# Designing a minibinder for the molybdopterin synthase catalytic subunit

The target is the catalytic subunit of molybdopterin synthase from Pseudomonadota.

Target sequence: MRYVGVQQNDFDLAEEAGHLRGIGTNVGAICTFSGMVREFQQNVETDPVEELFLEHYPGMTEKCLAEIVDQAFDRWPLAGCRVIHRVGALKPGDQIVLVATASEHRQAAFESAQFIMDYLKTKAPFWKRQTGSSGSEWVEHRDSDEQAAERWQT

Starting binder sequence: DDEDDEEDFWELIDLVRDFLYELQQGDNYKLKQLRKIFFSKLIYAFEQYDNGNISQKEFKKQLKALRKEYEKIARENGYTIKSREDY

The predicted pose of the binder on its target:
Amino acid sequence: MRYVGVQQNDFDLAEEAGHLRGIGTNVGAICTFSGMVREFQQNVETDPVEELFLEHYPGMTEKCLAEIVDQAFDRWPLAGCRVIHRVGALKPGDQIVLVATASEHRQAAFESAQFIMDYLKTKAPFWKRQTGSSGSEWVEHRDSDEQAAERWQT
Amino acid sequence: DDEDDEEDFWELIDLVRDFLYELQQGDNYKLKQLRKIFFSKLIYAFEQYDNGNISQKEFKKQLKALRKEYEKIARENGYTIKSREDY
Repeated sequence: MRYVGVQQNDFDLAEEAGHLRGIGTNVGAICTFSGMVREFQQNVETDPVEELFLEHYPGMTEKCLAEIVDQAFDRWPLAGCRVIHRVGALKPGDQIVLVATASEHRQAAFESAQFIMDYLKTKAPFWKRQTGSSGSEWVEHRDSDEQAAERWQT
Repeated sequence: DDEDDEEDFWELIDLVRDFLYELQQGDNYKLKQLRKIFFSKLIYAFEQYDNGNISQKEFKKQLKALRKEYEKIARENGYTIKSREDY
């Protein structure tokens, strides 16, 4: 099972994990990661985030996410994977992204979920804008994200 | 000049990200309106490529042309657009 979705609406973590449990009894591990909007970003403690606006590029973003998931299936013996990314106006505490992986053994589930997130943050085309009390600022991916993705390039 | 492999997909994504970097610059109202128009044009071109109506090479060509047109119109409205590739 491979599912990739980009949507404005929230998602239910337990429901998504349930889809992976339904694959069968050979699923010995499910890893779930949920990314959320934080009130404080690095280096901006006096200007808390009031709103994060995300826009995706229909077709292109989904295709990029699907390719990342396909590469995860090439590297690990996954039984299933579900990736959901939100778009639109998001506020602190809102869920942004879910990566859920299922495999026979835990190591594949953990490593593939991390791989997918690292590549998602560096490769997937999204438009991000933060709004704070001092105004709106352009958000770009960080060098730490690029370094995280590099450890998978073997 | 023909069909490309999957590794060229990431090159295509990088070109898209370069244009998006330019589209996302600036906070003024007119530039935001242009952004929406050119975003729609980008999506249409991608759909033609994804549906097989145009080649990846043709999509790359259209993407570069859209970027140049956007830069020209933005300049005509008094805005300087920075490139990721550095001009």

All structures and binding outcomes here are computational predictions, not experimental measurements.

## Variant 1

F9I and W10Y shrink two aromatic residues in the binder's first helix, while D27T and D50Y remove acidic groups from a loop and the second helix. The starting design has no reliable placement on the target, so these residues have no assignable contacts.

The variant scores below the starting design, which remains the working design. Its placement is also uncertain, leaving no contacts to explain the difference.

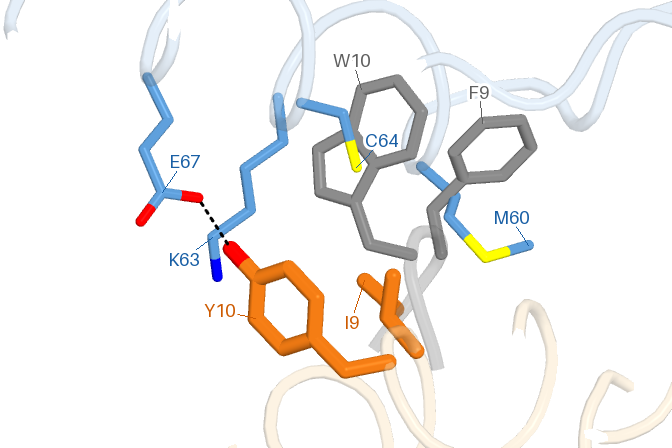
W10Y and F9I near target M60, K63, C64 and E67, with the old binder laid onto the new pose; old side chains are gray, new ones orange and target residues blue. In every panel, a dashed line is a polar contact in that particular model; the description keeps to bonds found in a majority of the models.

## Variant 2

V16A, L20F and L23F alter the first helix, and L42M alters the second. All replace branched aliphatic residues whose partners are undefined.

The combination is predicted to boost binding greatly and becomes the working design. A defined pose emerges: binder A16 lies against target Y57 and P125, and binder F20 against target W127. Binder M42 packs against target Y57 and hydrogen-bonds to it through the backbone, while binder F23 has no persistent partner. A small side chain beside a broad aromatic one plausibly complements this ring-rich surface, although no single mutation can be credited.

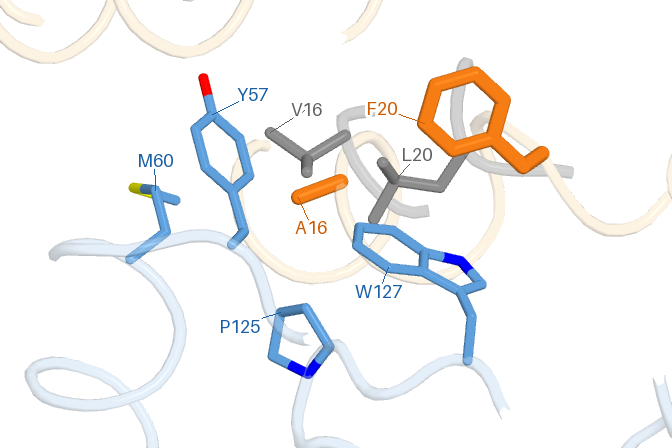
V16A and L20F with target Y57, M60, P125 and W127.

## Variant 3

F9Q, A16L, R17L and F39P all change interface residues. Binder F9 touches target K63 and E67, A16 meets target Y57 and P125, and F39 meets target E55 and P58. Binder R17 packs against target K123 and P125 and hydrogen-bonds with target T122 and W127.

The calculation strongly disfavors this variant, and it is set aside. No dependable pose remains. Leucine may crowd position 16 and cannot reproduce arginine's side-chain hydrogen bonding at 17. Glutamine removes an aromatic surface, and proline, lacking an amide hydrogen, may disrupt the second helix.

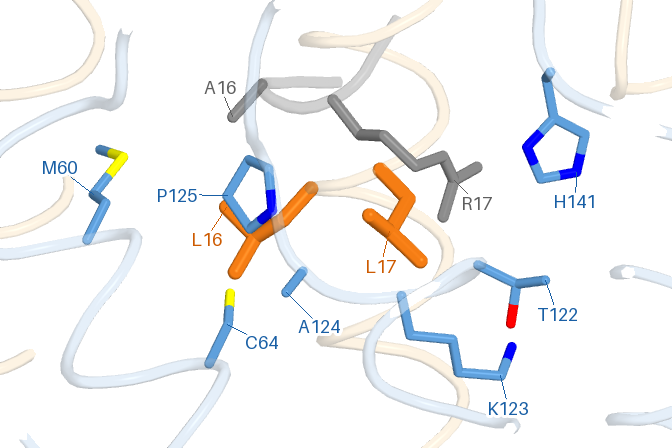
R17L and A16L with target M60, C64, T122, K123, A124, P125 and H141.

## Variant 4

Q24E puts a negative charge on a first-helix residue that rests against target W138. R67K exchanges one basic residue for another in the binder's third helix, where the arginine has no lasting target contact.

Binding is predicted to weaken sharply, so the working design stands. The variant cannot be placed reliably, and the contacts do not explain so large a response to such modest changes.

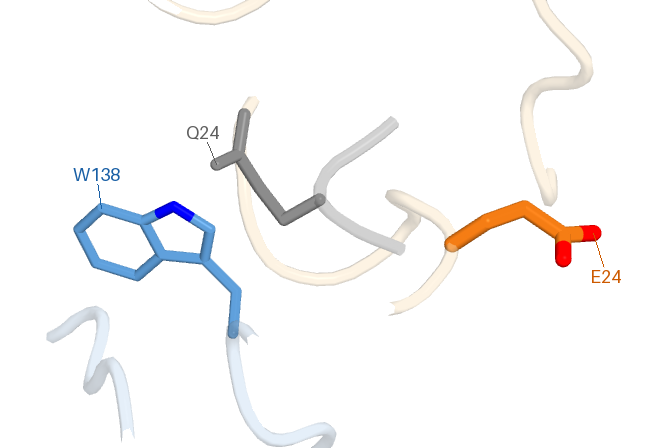
Q24E near target W138, with the variant laid onto the earlier design's pose.

## Variant 5

A16I, F23I, Q24E and T80I are introduced together. Binder A16 contacts target Y57 and P125, and Q24 contacts target W138. Neither F23 nor the binder's loop residue T80 has a regular partner.

This variant scores far below the working design and is dropped. Again the pose is unresolved. Valine, leucine and isoleucine at position 16 have now all appeared in designs without a defined pose. That suggests a space suited to alanine, though other differences accompany each case.

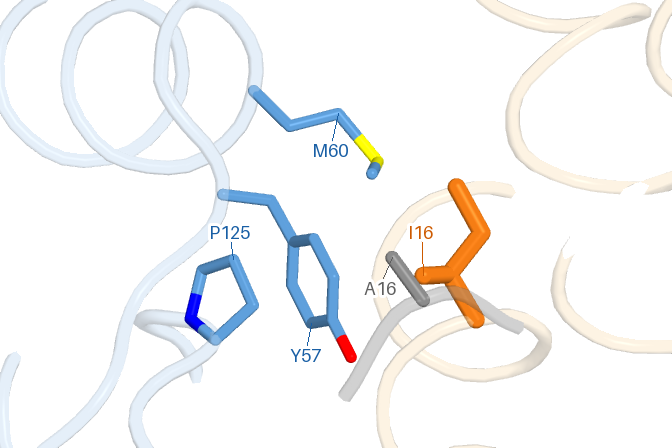
A16I with target Y57, M60 and P125.

## Variant 6

Q24W and M42W add bulk, while I43T and Y87Q introduce smaller, more polar residues. Binder Q24 lies against target W138, M42 against target Y57, and the terminal Y87 against target E140. Binder I43 only grazes target Y57 and P58.

The set is predicted to be severely damaging and is not retained. With no trustworthy pose, the cause is uncertain. One possibility is that a rigid indole cannot fit where flexible methionine adapts to target Y57.

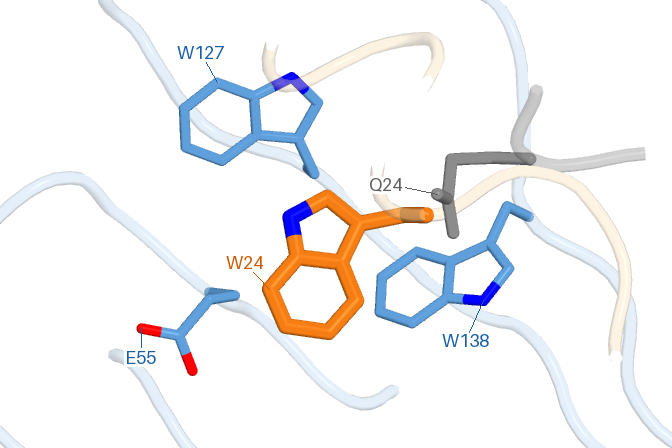
Q24W with target E55, W127 and W138.

## Variant 7

The mutations are L12I, Q24E, D27I and Y87Q. Binder L12 packs against target M60, Q24 against target W138 and Y87 against target E140, while D27 brushes target S136.

They are predicted to diminish binding greatly, and the working design is kept. The binder shifts: I12, I27 and Q87 lack steady partners, and E24 only skims target Y57, W127 and V139. Binder D14 loses its salt bridge to target K123, and A16 leaves target P125. New packing elsewhere, including binder W10 against target I68, apparently does not compensate.

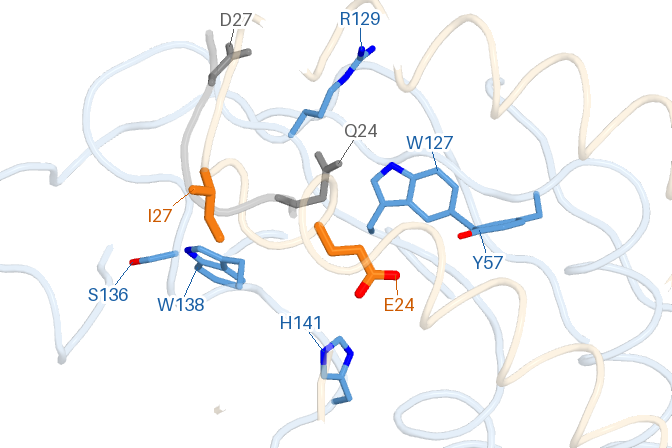
Q24E and D27I with target Y57, W127, R129, S136, W138 and H141.

## Variant 8

E22L replaces an acidic residue in the first helix, and I81P places proline in a loop near the binder's C terminus. Neither original residue has sustained contact with the target.

The calculation favors the pair, and both mutations enter the working design. The new residues also stay clear of the target, but binder F20 gains contacts with target H56, Y57 and P125. Binder R17 no longer lies close to the like charge of target K123, though it loses its backbone hydrogen bond to target W127, and binder Y21 leaves target H141. The benefit is probably indirect: leucine suits helices and proline restricts loops, so either might adjust how the binding face is presented.

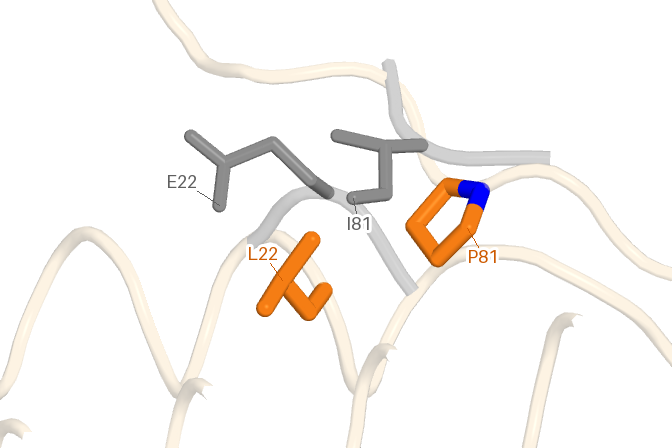
E22L and I81P, with no target residue close enough to be drawn.

## Variant 9

D8L and Q24E both fall in the first helix. Binder D8 has no consistent partner, whereas Q24 now packs against target W127 and hydrogen-bonds to the backbone of target K128.

The result ranks far below the working design in the calculation and is discarded. Binder L8 makes no steady contact, and E24 loses both interactions, merely brushing target W138. Losing this attachment to the target strand may matter, but the pair does not show which mutation causes it.

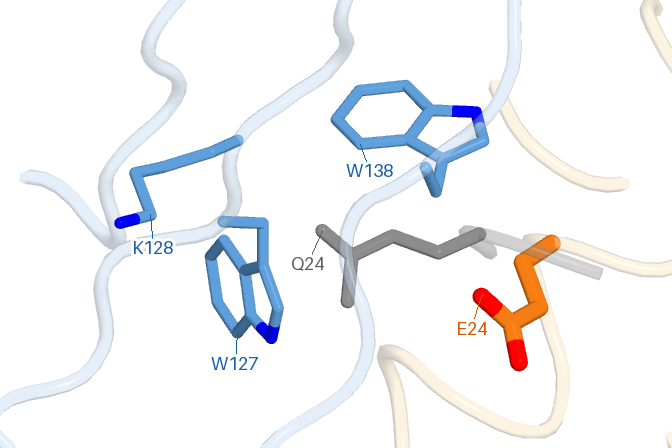
Q24E with target W127, K128 and W138.

## Variant 10

E6R, L12I, D27I and T80N are combined. Binder E6 hydrogen-bonds to target Q71 but sits near the like-charged target E67. Binder L12 and D27 lightly touch target M60 and Q130, respectively, and T80 has no regular partner.

Predicted binding is essentially unchanged, and the mutations are not adopted. Binder R6 only grazes target E67 and Q71, I27 grazes target G135 and E137, and N80 remains unengaged. Binder I12 and F9 pack against target M60, while I43 loses target P58. These small gains and losses may cancel.

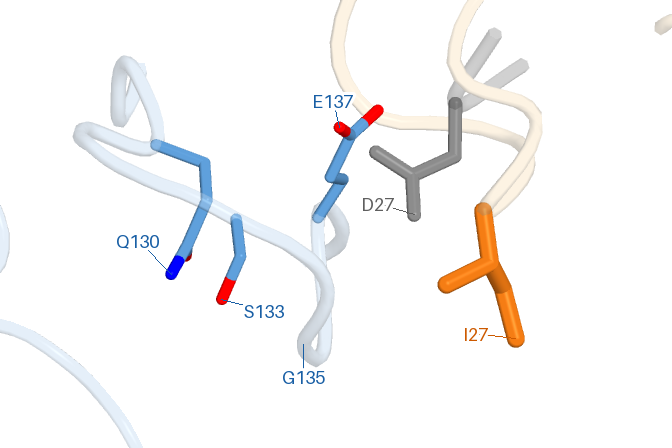
D27I with target Q130, S133, G135 and E137.

## Variant 11

K36E reverses a charge in the second helix, and Y49W enlarges an aromatic residue farther along it. Neither original side chain engages the target consistently.

The pair is predicted to be tolerated without clear benefit, so the working design stays. Binder E36 forms a salt bridge with target R129, W49 packs against target K63, and binder F9 and L12 settle against target M60. Extra contacts need not improve a design, perhaps because an exposed ion pair gains little over its interactions with water.

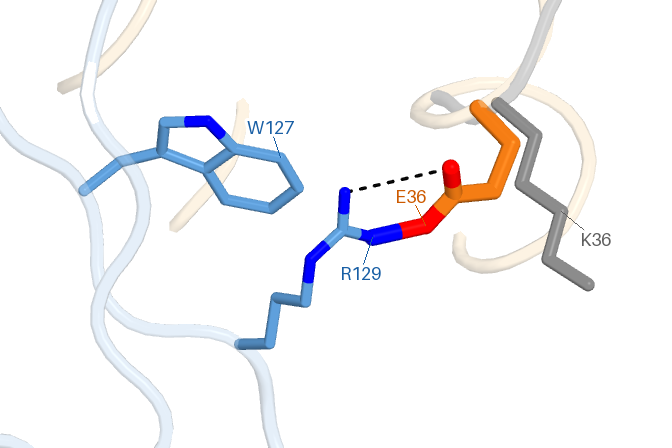
K36E with target W127 and R129.

## Variant 12

E6R and D27K accompany F39A and F46H in the second helix. Binder E6 lies by target E67 and Q71, and D27 brushes target Q130. Binder F39 covers target E55, P58 and W127, while F46 covers target Y57, G59, M60 and K63.

A large loss of binding is predicted, and the variant is rejected. In a shifted pose, binder R6 forms salt bridges with target E67 and D74, but K27 and A39 have no steady partners. Binder H46 hydrogen-bonds to target Y57 and packs against only Y57 and M60, while binder F20 loses target P125 and F126. The new polar interactions seem unable to replace the broad nonpolar packing of the phenylalanines.

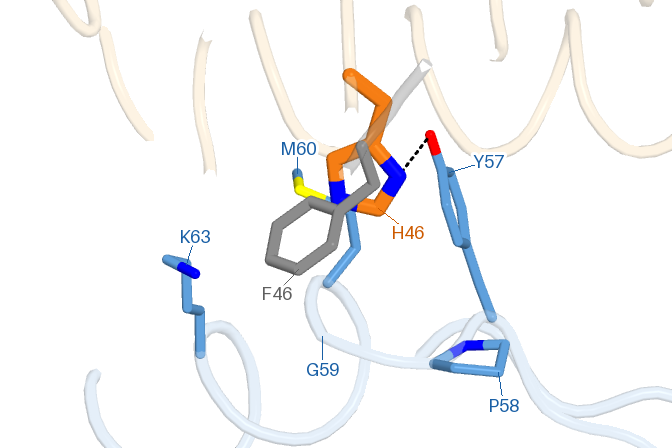
F46H with target Y57, P58, G59, M60 and K63.

## Variant 13

This variant brings together E6R, F19I, Q24E and Y49W. Binder E6 neighbors target E67 and Q71, and Q24 engages target W127 and the K128 backbone. Binder F19 and Y49 have no lasting target contacts.

The combination is predicted to strengthen binding and becomes the working design. Binder R6 pairs with target E67, W49 packs against target M60 and K63, and binder F9 and L12 also meet target M60. Binder I19 stays off the interface, and R17 again approaches the like charge of target K123.

Binder E24 preserves glutamine's contacts, so glutamate can be accommodated despite its presence in earlier low-scoring variants. Fuller packing around target M60 may help, but variant 11 gains similar packing without benefit, so the cause remains unassigned.

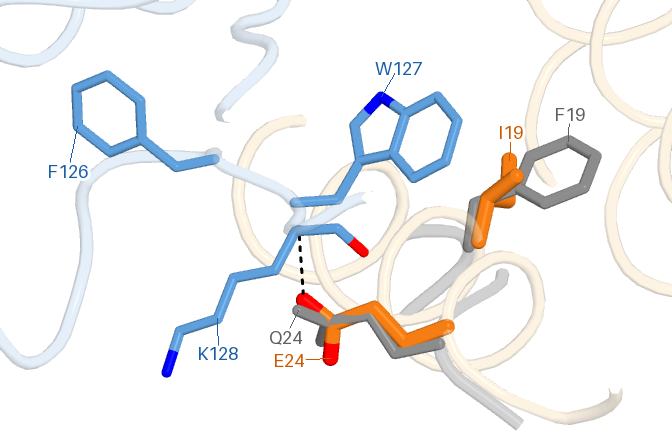
Q24E and F19I with target F126, W127 and K128.

## Variant 14

R6E and E24Q restore starting residues, alongside E7D and D27N. Binder R6 forms a salt bridge with target E67, and E24 contacts target W127 and K128. Binder E7 and D27 have no regular partners.

The variant scores about level with the working design, which is retained. Binder E6 again faces a like charge, Q24 keeps the same contacts, D7 stays unengaged, and N27 grazes target Q130, G135 and S136. Neither the salt bridge nor the charge at position 24 appears essential.

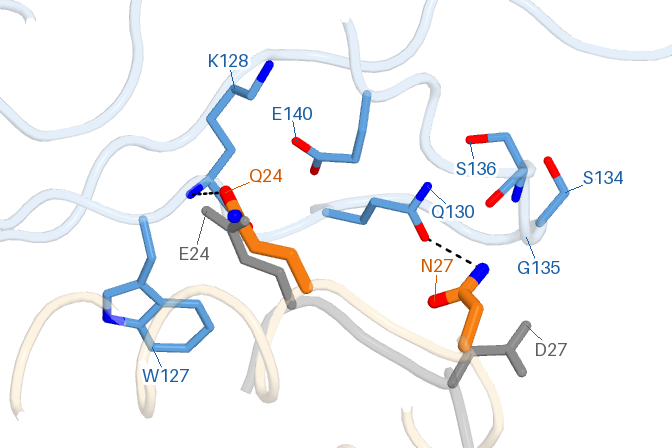
E24Q and D27N with target W127, K128, Q130, S134, G135, S136 and E140.

## Variant 15

R6E is combined with F20L, F23L and M42L. Binder R6 pairs with target E67, F20 spans target H56, Y57 and P125 through W127, F23 touches target W127, and M42 engages target Y57.

The calculation heavily disfavors these reversions, and they are not kept. Binder L20 retains only target Y57, while E6, L23 and L42 lack steady contacts. Binder F9, L12 and I13 also lose target M60. Because variant 14 tolerates R6E, the leucines are the likelier cause, and A16 appears insufficient without the packing around it.

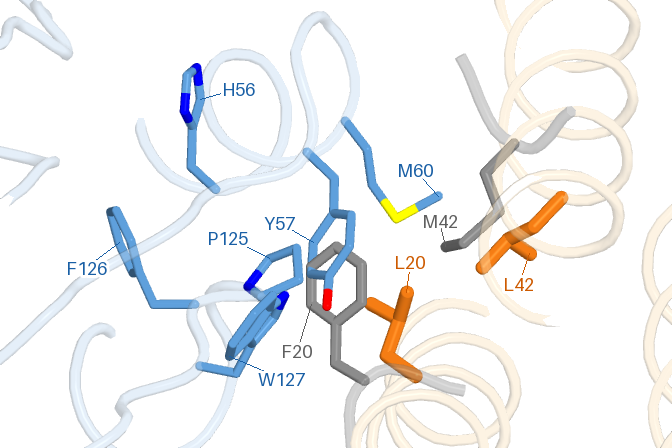
F20L and M42L with target H56, Y57, M60, P125, F126 and W127.

## What the target asks of a binder

The best design is variant 13, which carries forward the mutations of variants 2 and 8. It scores far above the starting design and has a confidently predicted interface.

Final binder sequence: DDEDDREDFWELIDLARDIFYLFEQGDNYKLKQLRKIFFSKMIYAFEQWDNGNISQKEFKKQLKALRKEYEKIARENGYTPKSREDY

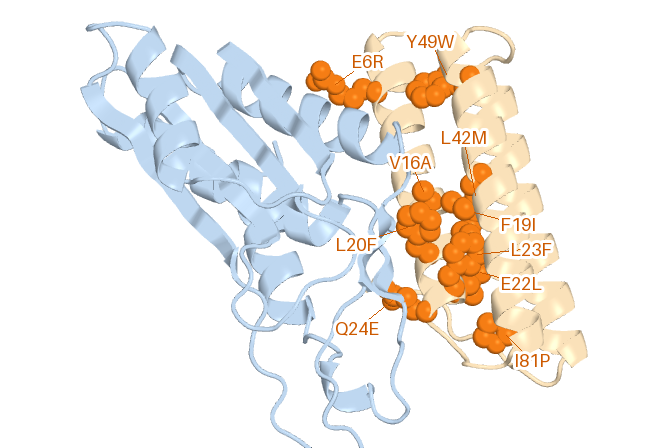
The final complex, with the target pale blue, the binder pale orange and side chains that differ from the start as orange spheres.

The predictions favor a two-helix face covering target Y57, P58, M60, P125 and W127. On the binder's first helix, they favor a small residue at 16 and aromatic rings at 20 and 23. On the second, they favor flexible methionine at 42 and phenylalanines at 39 and 46. These preferences are inferred from grouped mutations.

Binder F9, L12, I13 and W49 add nonpolar packing around target M60, and W10 covers target C64, E67 and K123. Polar residues complete the modelled interface: binder R17 hydrogen-bonds to the target T122 backbone, glutamine or glutamate at 24 reaches the target K128 backbone, and binder D50 pairs with target K63. The charge at binder position 6 appears less important.

The calculations argue against crowding positions 16 and 42, putting proline in a contact helix, or trading broad aromatic packing for peripheral salt bridges.